Reshaping a minibinder against the toxin RelE

The binder covers a patch of the bacterial addiction module toxin RelE made up of several strands, the loops beside them and the start of a helix. This surface mixes exposed hydrophobic side chains with acidic and basic ones. Every structure here is computed, and every verdict on binding comes from a prediction of the interface rather than from a measurement.

Target sequence: MIVRFSKTYKKQYKKLTPKLQKQTRLRIELWQEDPGNAILRHHELKGKLKGSYSINITGDVRAIYEIIDDEIYLYQMIGTHSQLYE

Starting binder, a helical protein of 73 residues: MSREERRELLRLIVRHIKAARELGKPTPAAAEDVARMSREDARAAKELLEEYDEEGAEPAGAYMYRLLKRKLA

Structure prediction before any mutation:
Amino acid sequence: MIVRFSKTYKKQYKKLTPKLQKQTRLRIELWQEDPGNAILRHHELKGKLKGSYSINITGDVRAIYEIIDDEIYLYQMIGTHSQLYE
Amino acid sequence: MSREERRELLRLIVRHIKAARELGKPTPAAAEDVARMSREDARAAKELLEEYDEEGAEPAGAYMYRLLKRKLA
């Protein structure tokens, strides 16, 4: 497993509060260790974002990633439900 | 270009970067594939590499980025 972060994700992450940045790091670490953990609500997305995956950070904040070449987990976006889908 | 087509293009680029990293040097196949790209595909590939932060992250990524820039010059 190789975890990478897109330029867009990095911009969005920098806009998060320090508290939310720390929570994001903890949730990605949990995702690496236990991707089935219920708190992550880890699932494949439907529709327009089919083929991408979501994990919950806190409240309405989610991080979205895609898998490239079966081994690279590229985080594309992070934000609230409305920021990601609307 | 569709989201699926862009993903496949990125996959091709990433495979070349991985091959160069494993070999410890640039591969001729990367240059050949870039040479065969349309200008449209090369432009999309360059944008994808920039967005996915591969263009300067490591020597193999930087090489791929230079090939694409030269193609588009």

In the starting model, the binder's first helix runs along the target's E66, I68, D69 and E71, with one end reaching the loop around target L49. Binder residues 51 to 55, spanning the end of helix 3, a short loop and the start of helix 4, face target R4, K7, T8, K10 and L74. All mutations are in the binder, and each mutant is built from and compared with the running best, initially the starting design.

Mutant 1. Once R11K/G56R is made, the predicted interaction with the target is strengthened. In helix 1, lysine 11 rests against target D69 as the arginine did, but without the salt bridge. Position 56, in helix 4, makes no lasting contact as either residue. Elsewhere, binder R7 gains a hydrogen bond to the backbone of target I67, and binder E51 one to target S6. The contacts at the mutated sites do not explain the gain. Both mutations enter the running best.

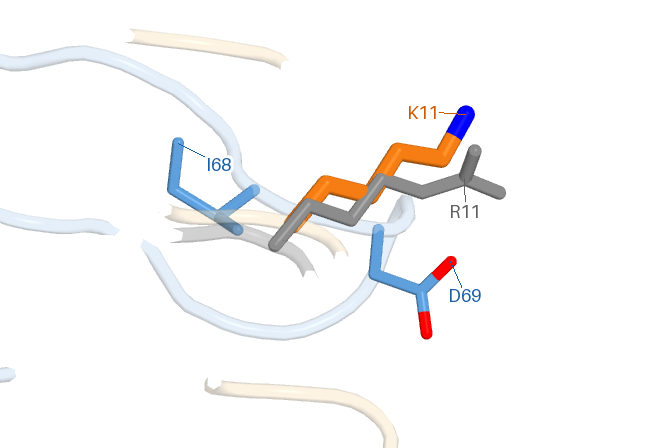
R11K beside target I68 and D69, with the old side chain in gray, the new one in orange and the target's residues in blue. Only one of the repeated predictions is pictured each time, with dashes for its possible hydrogen bonds; the discussion ignores those that don't recur across predictions.

Mutant 2. R6A/D53E is predicted to be strongly unfavorable, and no reliable bound arrangement emerges. Binder R6, in helix 1, has no steady partner on the target, whereas D53, in helix 4, pairs with target K10. Glutamate keeps the charge but carries it farther out, which may spoil the fit. Losing R6 could also affect the binder itself. The pair is dropped.

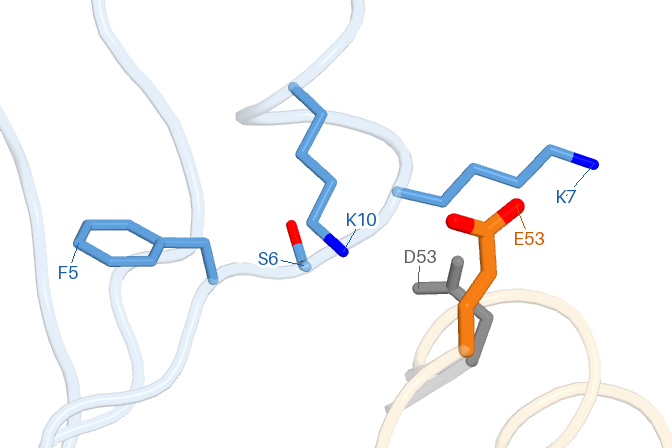
D53E with target F5, S6, K7 and K10.

Mutant 3. With I17L/E47D/E55F, the binder is predicted to hold the target far more firmly. Positions 17 and 47, in helices 1 and 3, stay out of steady contact. In helix 4, E55 gives up a salt bridge with target R4, and the phenylalanine lies against target R4, I72 and L74. Binder R21 also gains a salt bridge with target E71. Covering hydrophobic surface with a ring is a plausible source of the gain, though this mutant cannot separate the mutations. All three are carried forward.

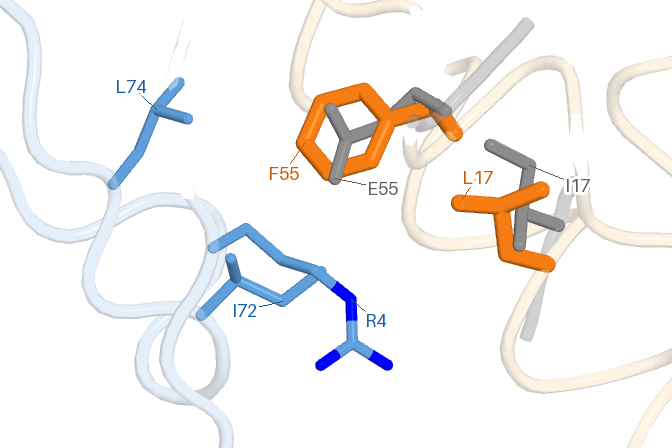
E55F and I17L, with target R4, I72 and L74.

Mutant 4. Once R7S/K11R/E58N is made, the modelled interaction is badly undermined. Binder R7, in helix 1, forms a salt bridge with target E66 and a hydrogen bond to the target's I67 backbone, and the short serine keeps neither. N58, in a loop, loses the glutamate's salt bridge with target R4, while arginine 11 leaves target D69 and only grazes I68. Removing charge pairs on both sides of the site probably contributes. The running best stands.

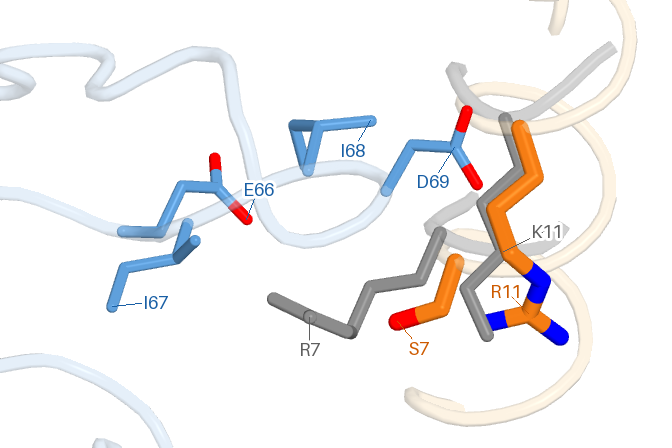
R7S and K11R, with target E66, I67, I68 and D69.

Mutant 5. For L10M/F55R, the prediction is strongly unfavorable, with no dependable placement of the binder. In the running best, L10 in helix 1 leans on target I68, and F55 covers target R4, I72 and L74. An arginine at 55 would bring positive charge to a hydrophobic patch bordered by another arginine. That is a likely problem, although the methionine may share the blame. Neither is kept.

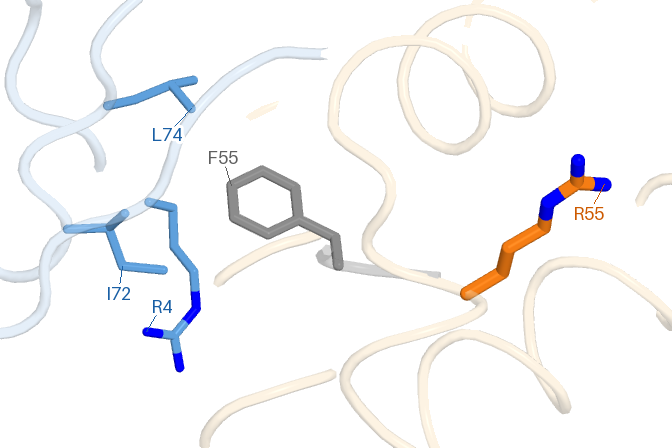
F55R laid onto the earlier design's pose, with target R4, I72 and L74.

Mutant 6. With R7K/E50Q/Y52R, the binder is expected to hold the target far less firmly, and the model finds no convincing complex. Lysine keeps the charge at binder position 7 but has less reach and fewer hydrogen-bond donors. E50, in helix 3, only brushes target K7. The loop residue Y52 sits against target S6 and L74 and hydrogen-bonds to target Q76, so arginine replaces a well-seated ring with a flexible, charged chain. The individual effects are unresolved, and the set is discarded.

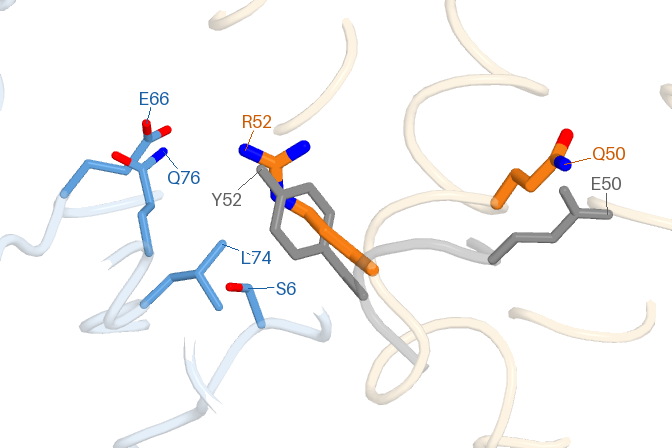
Y52R and E50Q, with target S6, E66, L74 and Q76.

Mutant 7. Once L10A is made, the computed interaction is strengthened. Alanine still touches target I68, despite being much smaller than leucine. Binder V14 now also meets target D69, and binder E51 regains its hydrogen bond to target S6, although the bonds from binder R7 to target I67 and from binder Y52 to target Q76 disappear. Less bulk may let helix 1 settle more comfortably over the isoleucine. L10A joins the running best.

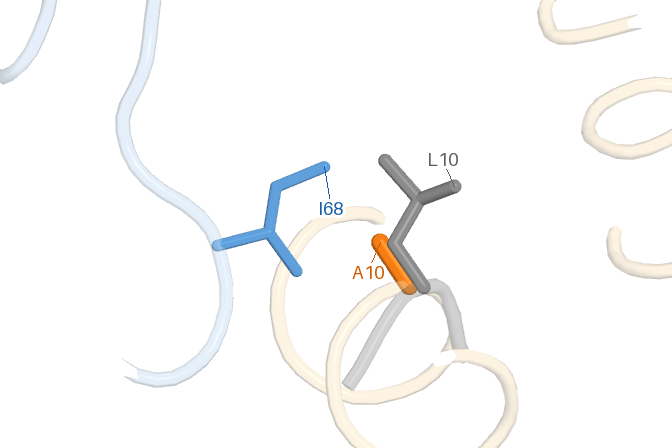
L10A beside target I68.

Mutant 8. R3M comes out strongly unfavorable in the prediction. At the start of helix 1, arginine lies along target L49 and hydrogen-bonds to target S52 and the backbone of K50. Methionine has no side-chain donors and only skims that loop. Farther along the helix, binder K11, V14 and R15 lose their packing against target D69, suggesting that R3 helps position the whole helix. The arginine stays.

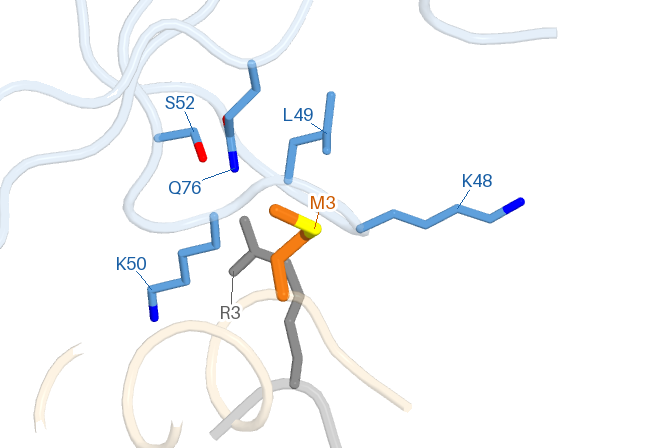
R3M with target K48, L49, K50, S52 and Q76.

Mutant 9. With K11R/R15K/D53V, the binder is predicted to hold the target less firmly. In helix 1, arginine 11 makes only glancing contact with target I68 and D69, and lysine 15 loses the arginine's packing and salt bridge with D69. Valine 53 touches target K7 but cannot pair with target K10 as aspartate does. Binder K18 picks up a salt bridge to D69, apparently too little to compensate. The mutant is set aside.

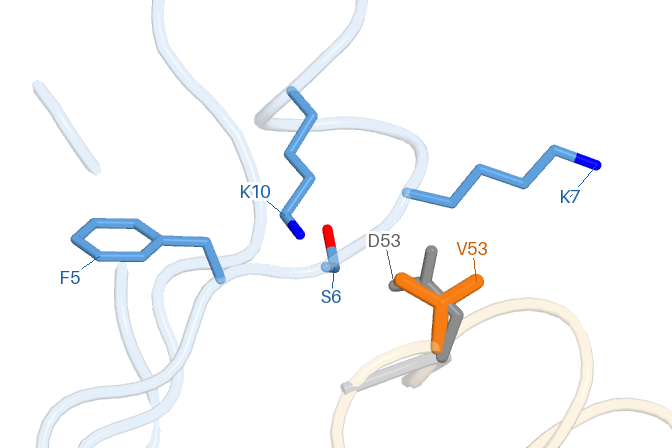
D53V with target F5, S6, K7 and K10.

Mutant 10. Once R21Y/Y52F/E54D is made, the predicted interaction is severely weakened. Tyrosine 21, in helix 1, loses the salt bridge to target E71. Phenylalanine 52 stays against target S6 and L74, but leaves I68 and lacks the hydroxyl that now bonds to target E66. In helix 4, the shorter aspartate 54 still pairs with target K10 but loses its packing and backbone hydrogen bond with target F5. Any of these losses could matter, and none of the mutations is retained.

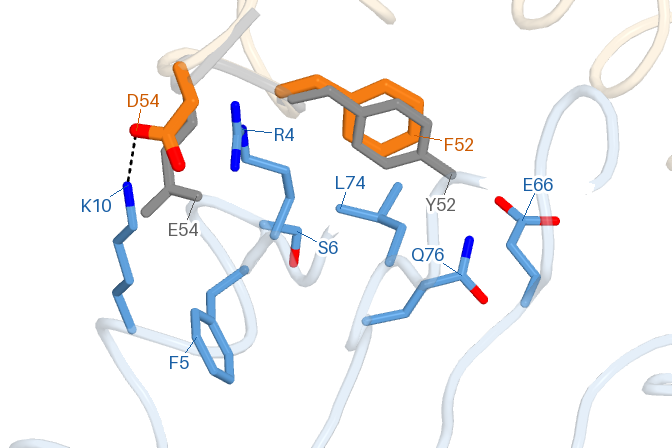
Y52F and E54D, with target R4, F5, S6, K10, E66, L74 and Q76.

Mutant 11. R21F/E51A/D53S is computed to be highly unfavorable, leaving the binder without a credible position on the target. Binder E51, in helix 3, hydrogen-bonds to target S6 and T8, including the T8 backbone. Alanine could keep the main-chain bond to target K7 but offers no side-chain acceptor. The other mutations remove the charges that pair with target E71 and K10. The combined loss of polar anchors is a reasonable explanation, and the running best is unchanged.

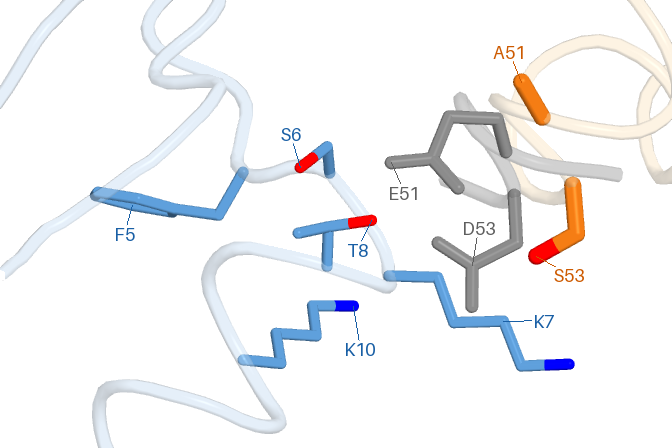
E51A and D53S, with target F5, S6, K7, T8 and K10.

Mutant 12. With V14I, the modelled binder holds the target far less firmly. In helix 1, valine nestles against target I68, D69 and I72. Isoleucine keeps the I68 and I72 contacts but loses D69, as does the neighboring binder R15, and binder R3 loses its bond to the target's K50 backbone. The site seems tight enough that one extra carbon displaces the helix. Valine remains.

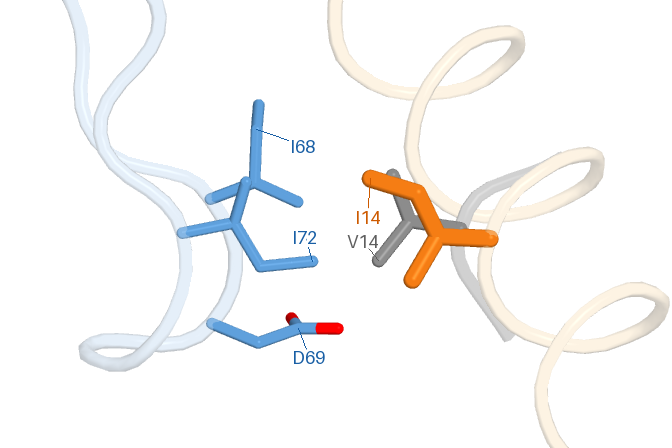
V14I with target I68, D69 and I72.

Mutant 13. Once D53N/E54K/F55Y is made, the predicted interaction is deeply undermined, and no trustworthy complex forms in the model. Binder D53 and E54 both pair with target K10, so neutralizing one and reversing the other would turn attraction toward repulsion. Tyrosine also adds a hydroxyl to the ring that now covers target I68, I72 and L74. The charge changes are plausible culprits, but tyrosine is not tested alone. All three are dropped.

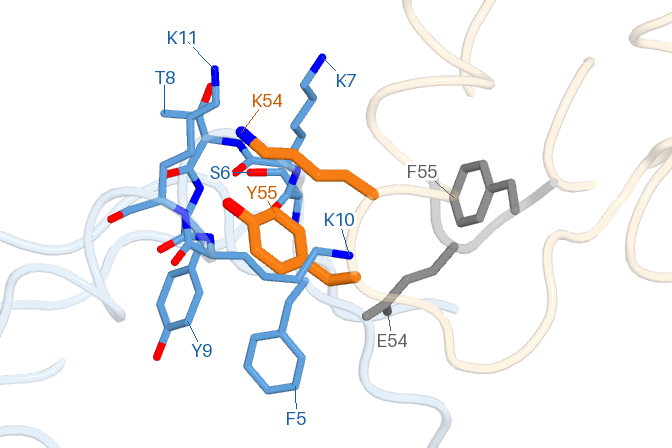
F55Y and E54K laid onto the earlier design's pose, with target F5, S6, K7, T8, Y9, K10 and K11.

Mutant 14. For E54N, the forecast is strongly unfavorable. Glutamate lies against target R4 and F5, hydrogen-bonds to the F5 backbone and forms a salt bridge with target K10. Asparagine, shorter and neutral, keeps only the R4 contact, and binder V14 and R15 also lose their packing on target D69. This single mutation suggests that position 54 needs reach, charge or both. It is not adopted.

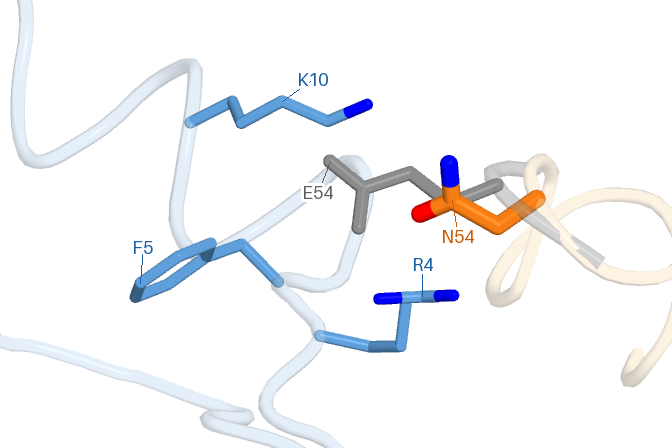
E54N with target R4, F5 and K10.

Mutant 15. With K11R/R43E, the binder is predicted to hold the target about as firmly as before. Arginine 11 rests against target D69 just as lysine does, and position 43, in helix 3, has no steady target contact with either charge. Position 11 therefore appears to accept either long basic residue, so K11R is probably not the main cause of the losses in mutants 4 and 9. The running best is retained.

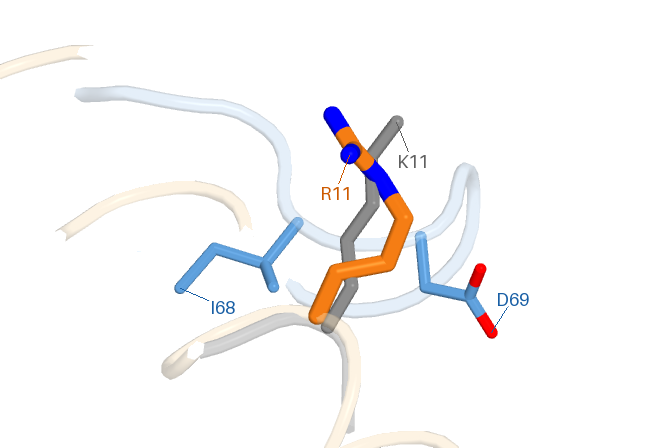
K11R beside target I68 and D69.

Mutant 16. Once F55A is made, the computed interaction is greatly weakened. Alanine loses the ring's contacts with target I68, I72 and L74. Binder Y52 picks up contacts with target R4 and I72, but binder R21 loses its salt bridge with target E71. This isolates the value of the phenylalanine, which probably lies in covering the hydrophobic patch, and supports a role for E55F in mutant 3. F55 stays.

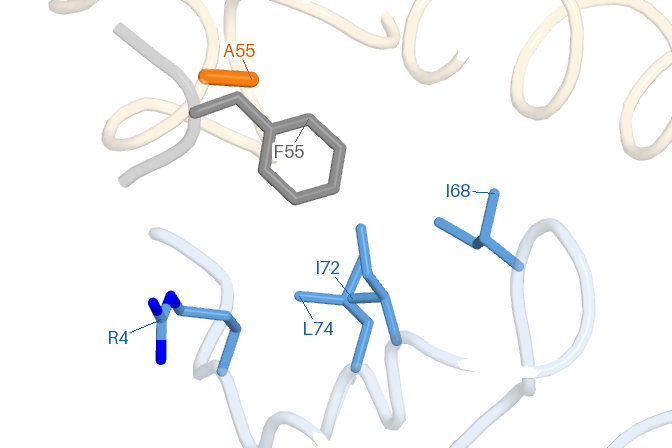
F55A with target R4, I68, I72 and L74.

Mutant 17. K11R/F55A is strongly unfavorable in the model. Arginine 11 adds a salt bridge to its contact with target D69, but alanine 55 again makes no lasting contact, and binder E51 loses its hold on target S6. An extra charge pair on helix 1 does not appear to replace the ring's hydrophobic packing. The pair is discarded.

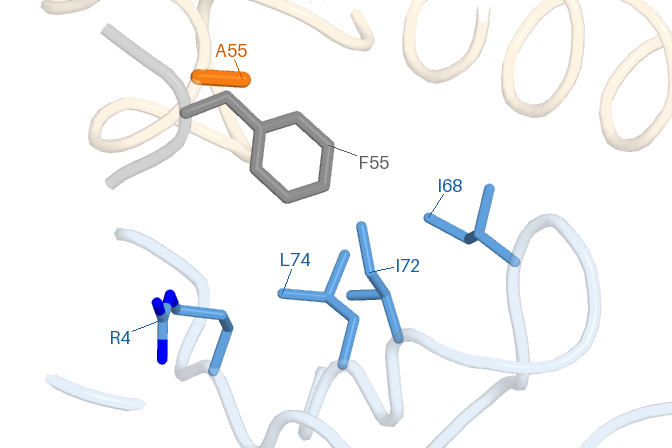
F55A in the double mutant, with target R4, I68, I72 and L74.

Mutant 18. With K11R/E54R, the binder is expected to hold the target far less firmly. Arginine 54 loses the contacts with target F5 and K10 and places its positive charge close to target R4. Arginine 11 moves from target D69 to I68. Since K11R appears tolerated in mutant 15, the charge reversal at 54 is the likelier cause. Neither mutation is carried forward.

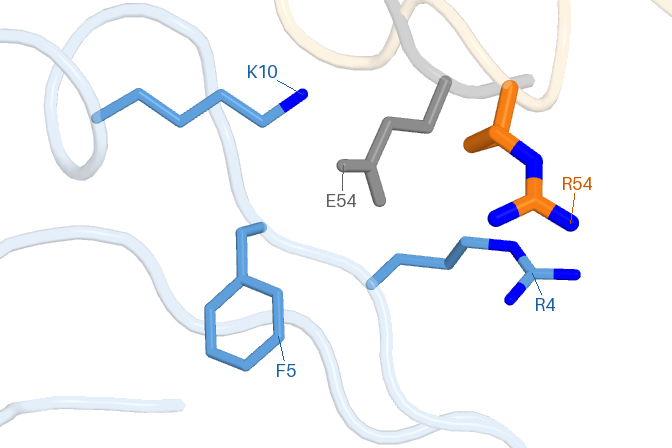
E54R with target R4, F5 and K10.

Mutant 19. Once E54Q is made, the predicted interaction is undermined, though less severely than with E54N. Glutamine matches glutamate in length and keeps the contact with target R4 and the hydrogen bond to the F5 backbone. It loses the packing on F5 and the salt bridge with target K10. Read alongside the asparagine mutant, this suggests that reach and negative charge each contribute. Glutamate stays.

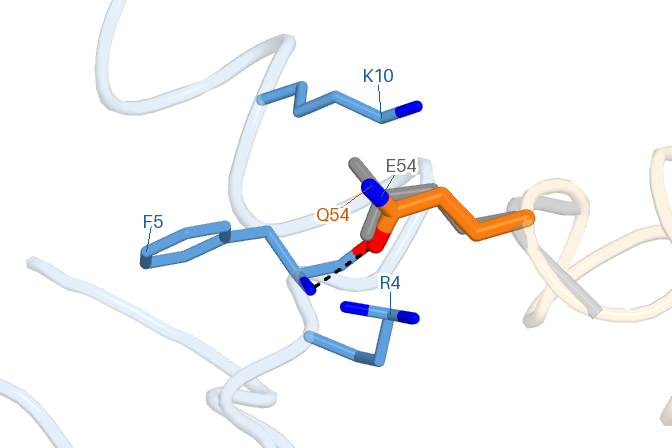
E54Q with target R4, F5 and K10.

The best design overall is mutant 7, which carries L10A/R11K/I17L/E47D/E55F/G56R. Its interface is modelled with confidence, and it is predicted to bind far better than the starting design.

Final sequence: MSREERRELAKLIVRHLKAARELGKPTPAAAEDVARMSREDARAAKDLLEEYDEFRAEPAGAYMYRLLKRKLA

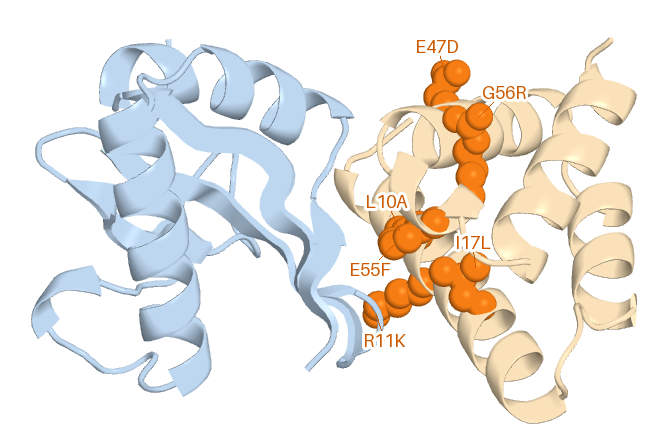
The whole final complex, with the target in pale blue, the binder in pale orange and the side chains that differ from the start as orange spheres.

Against this face of RelE, the predictions favor a closely fitted hydrophobic center flanked by complementary charges. The center is binder F55 over target I68, I72 and L74, with Y52 alongside. Helix 1 does best with small residues facing target I68: alanine rather than leucine at 10, and valine rather than isoleucine at 14.

On one flank, the predictions favor arginine at binder position 3 to hydrogen-bond with the target's loop at K50 and S52, and basic residues at 7, 15, 18 and 21 facing target E66, D69 and E71. Position 11 seems to accept lysine or arginine. On the other flank, they favor acidic residues: E51 bonding to target S6 and T8, D53 pairing with target K10, and above all E54, which reaches both K10 and the F5 backbone. The evidence is clearest at binder positions 3, 10, 14, 54 and 55, where single mutations were tested, while the rest relies on combined mutants and modelled contacts.

The changes to avoid, by these predictions, are removing the ring at 55, adding bulk at 10 or 14, taking away the hydrogen-bond donors at 3, and shortening, neutralizing or reversing the charge of the glutamate at 54.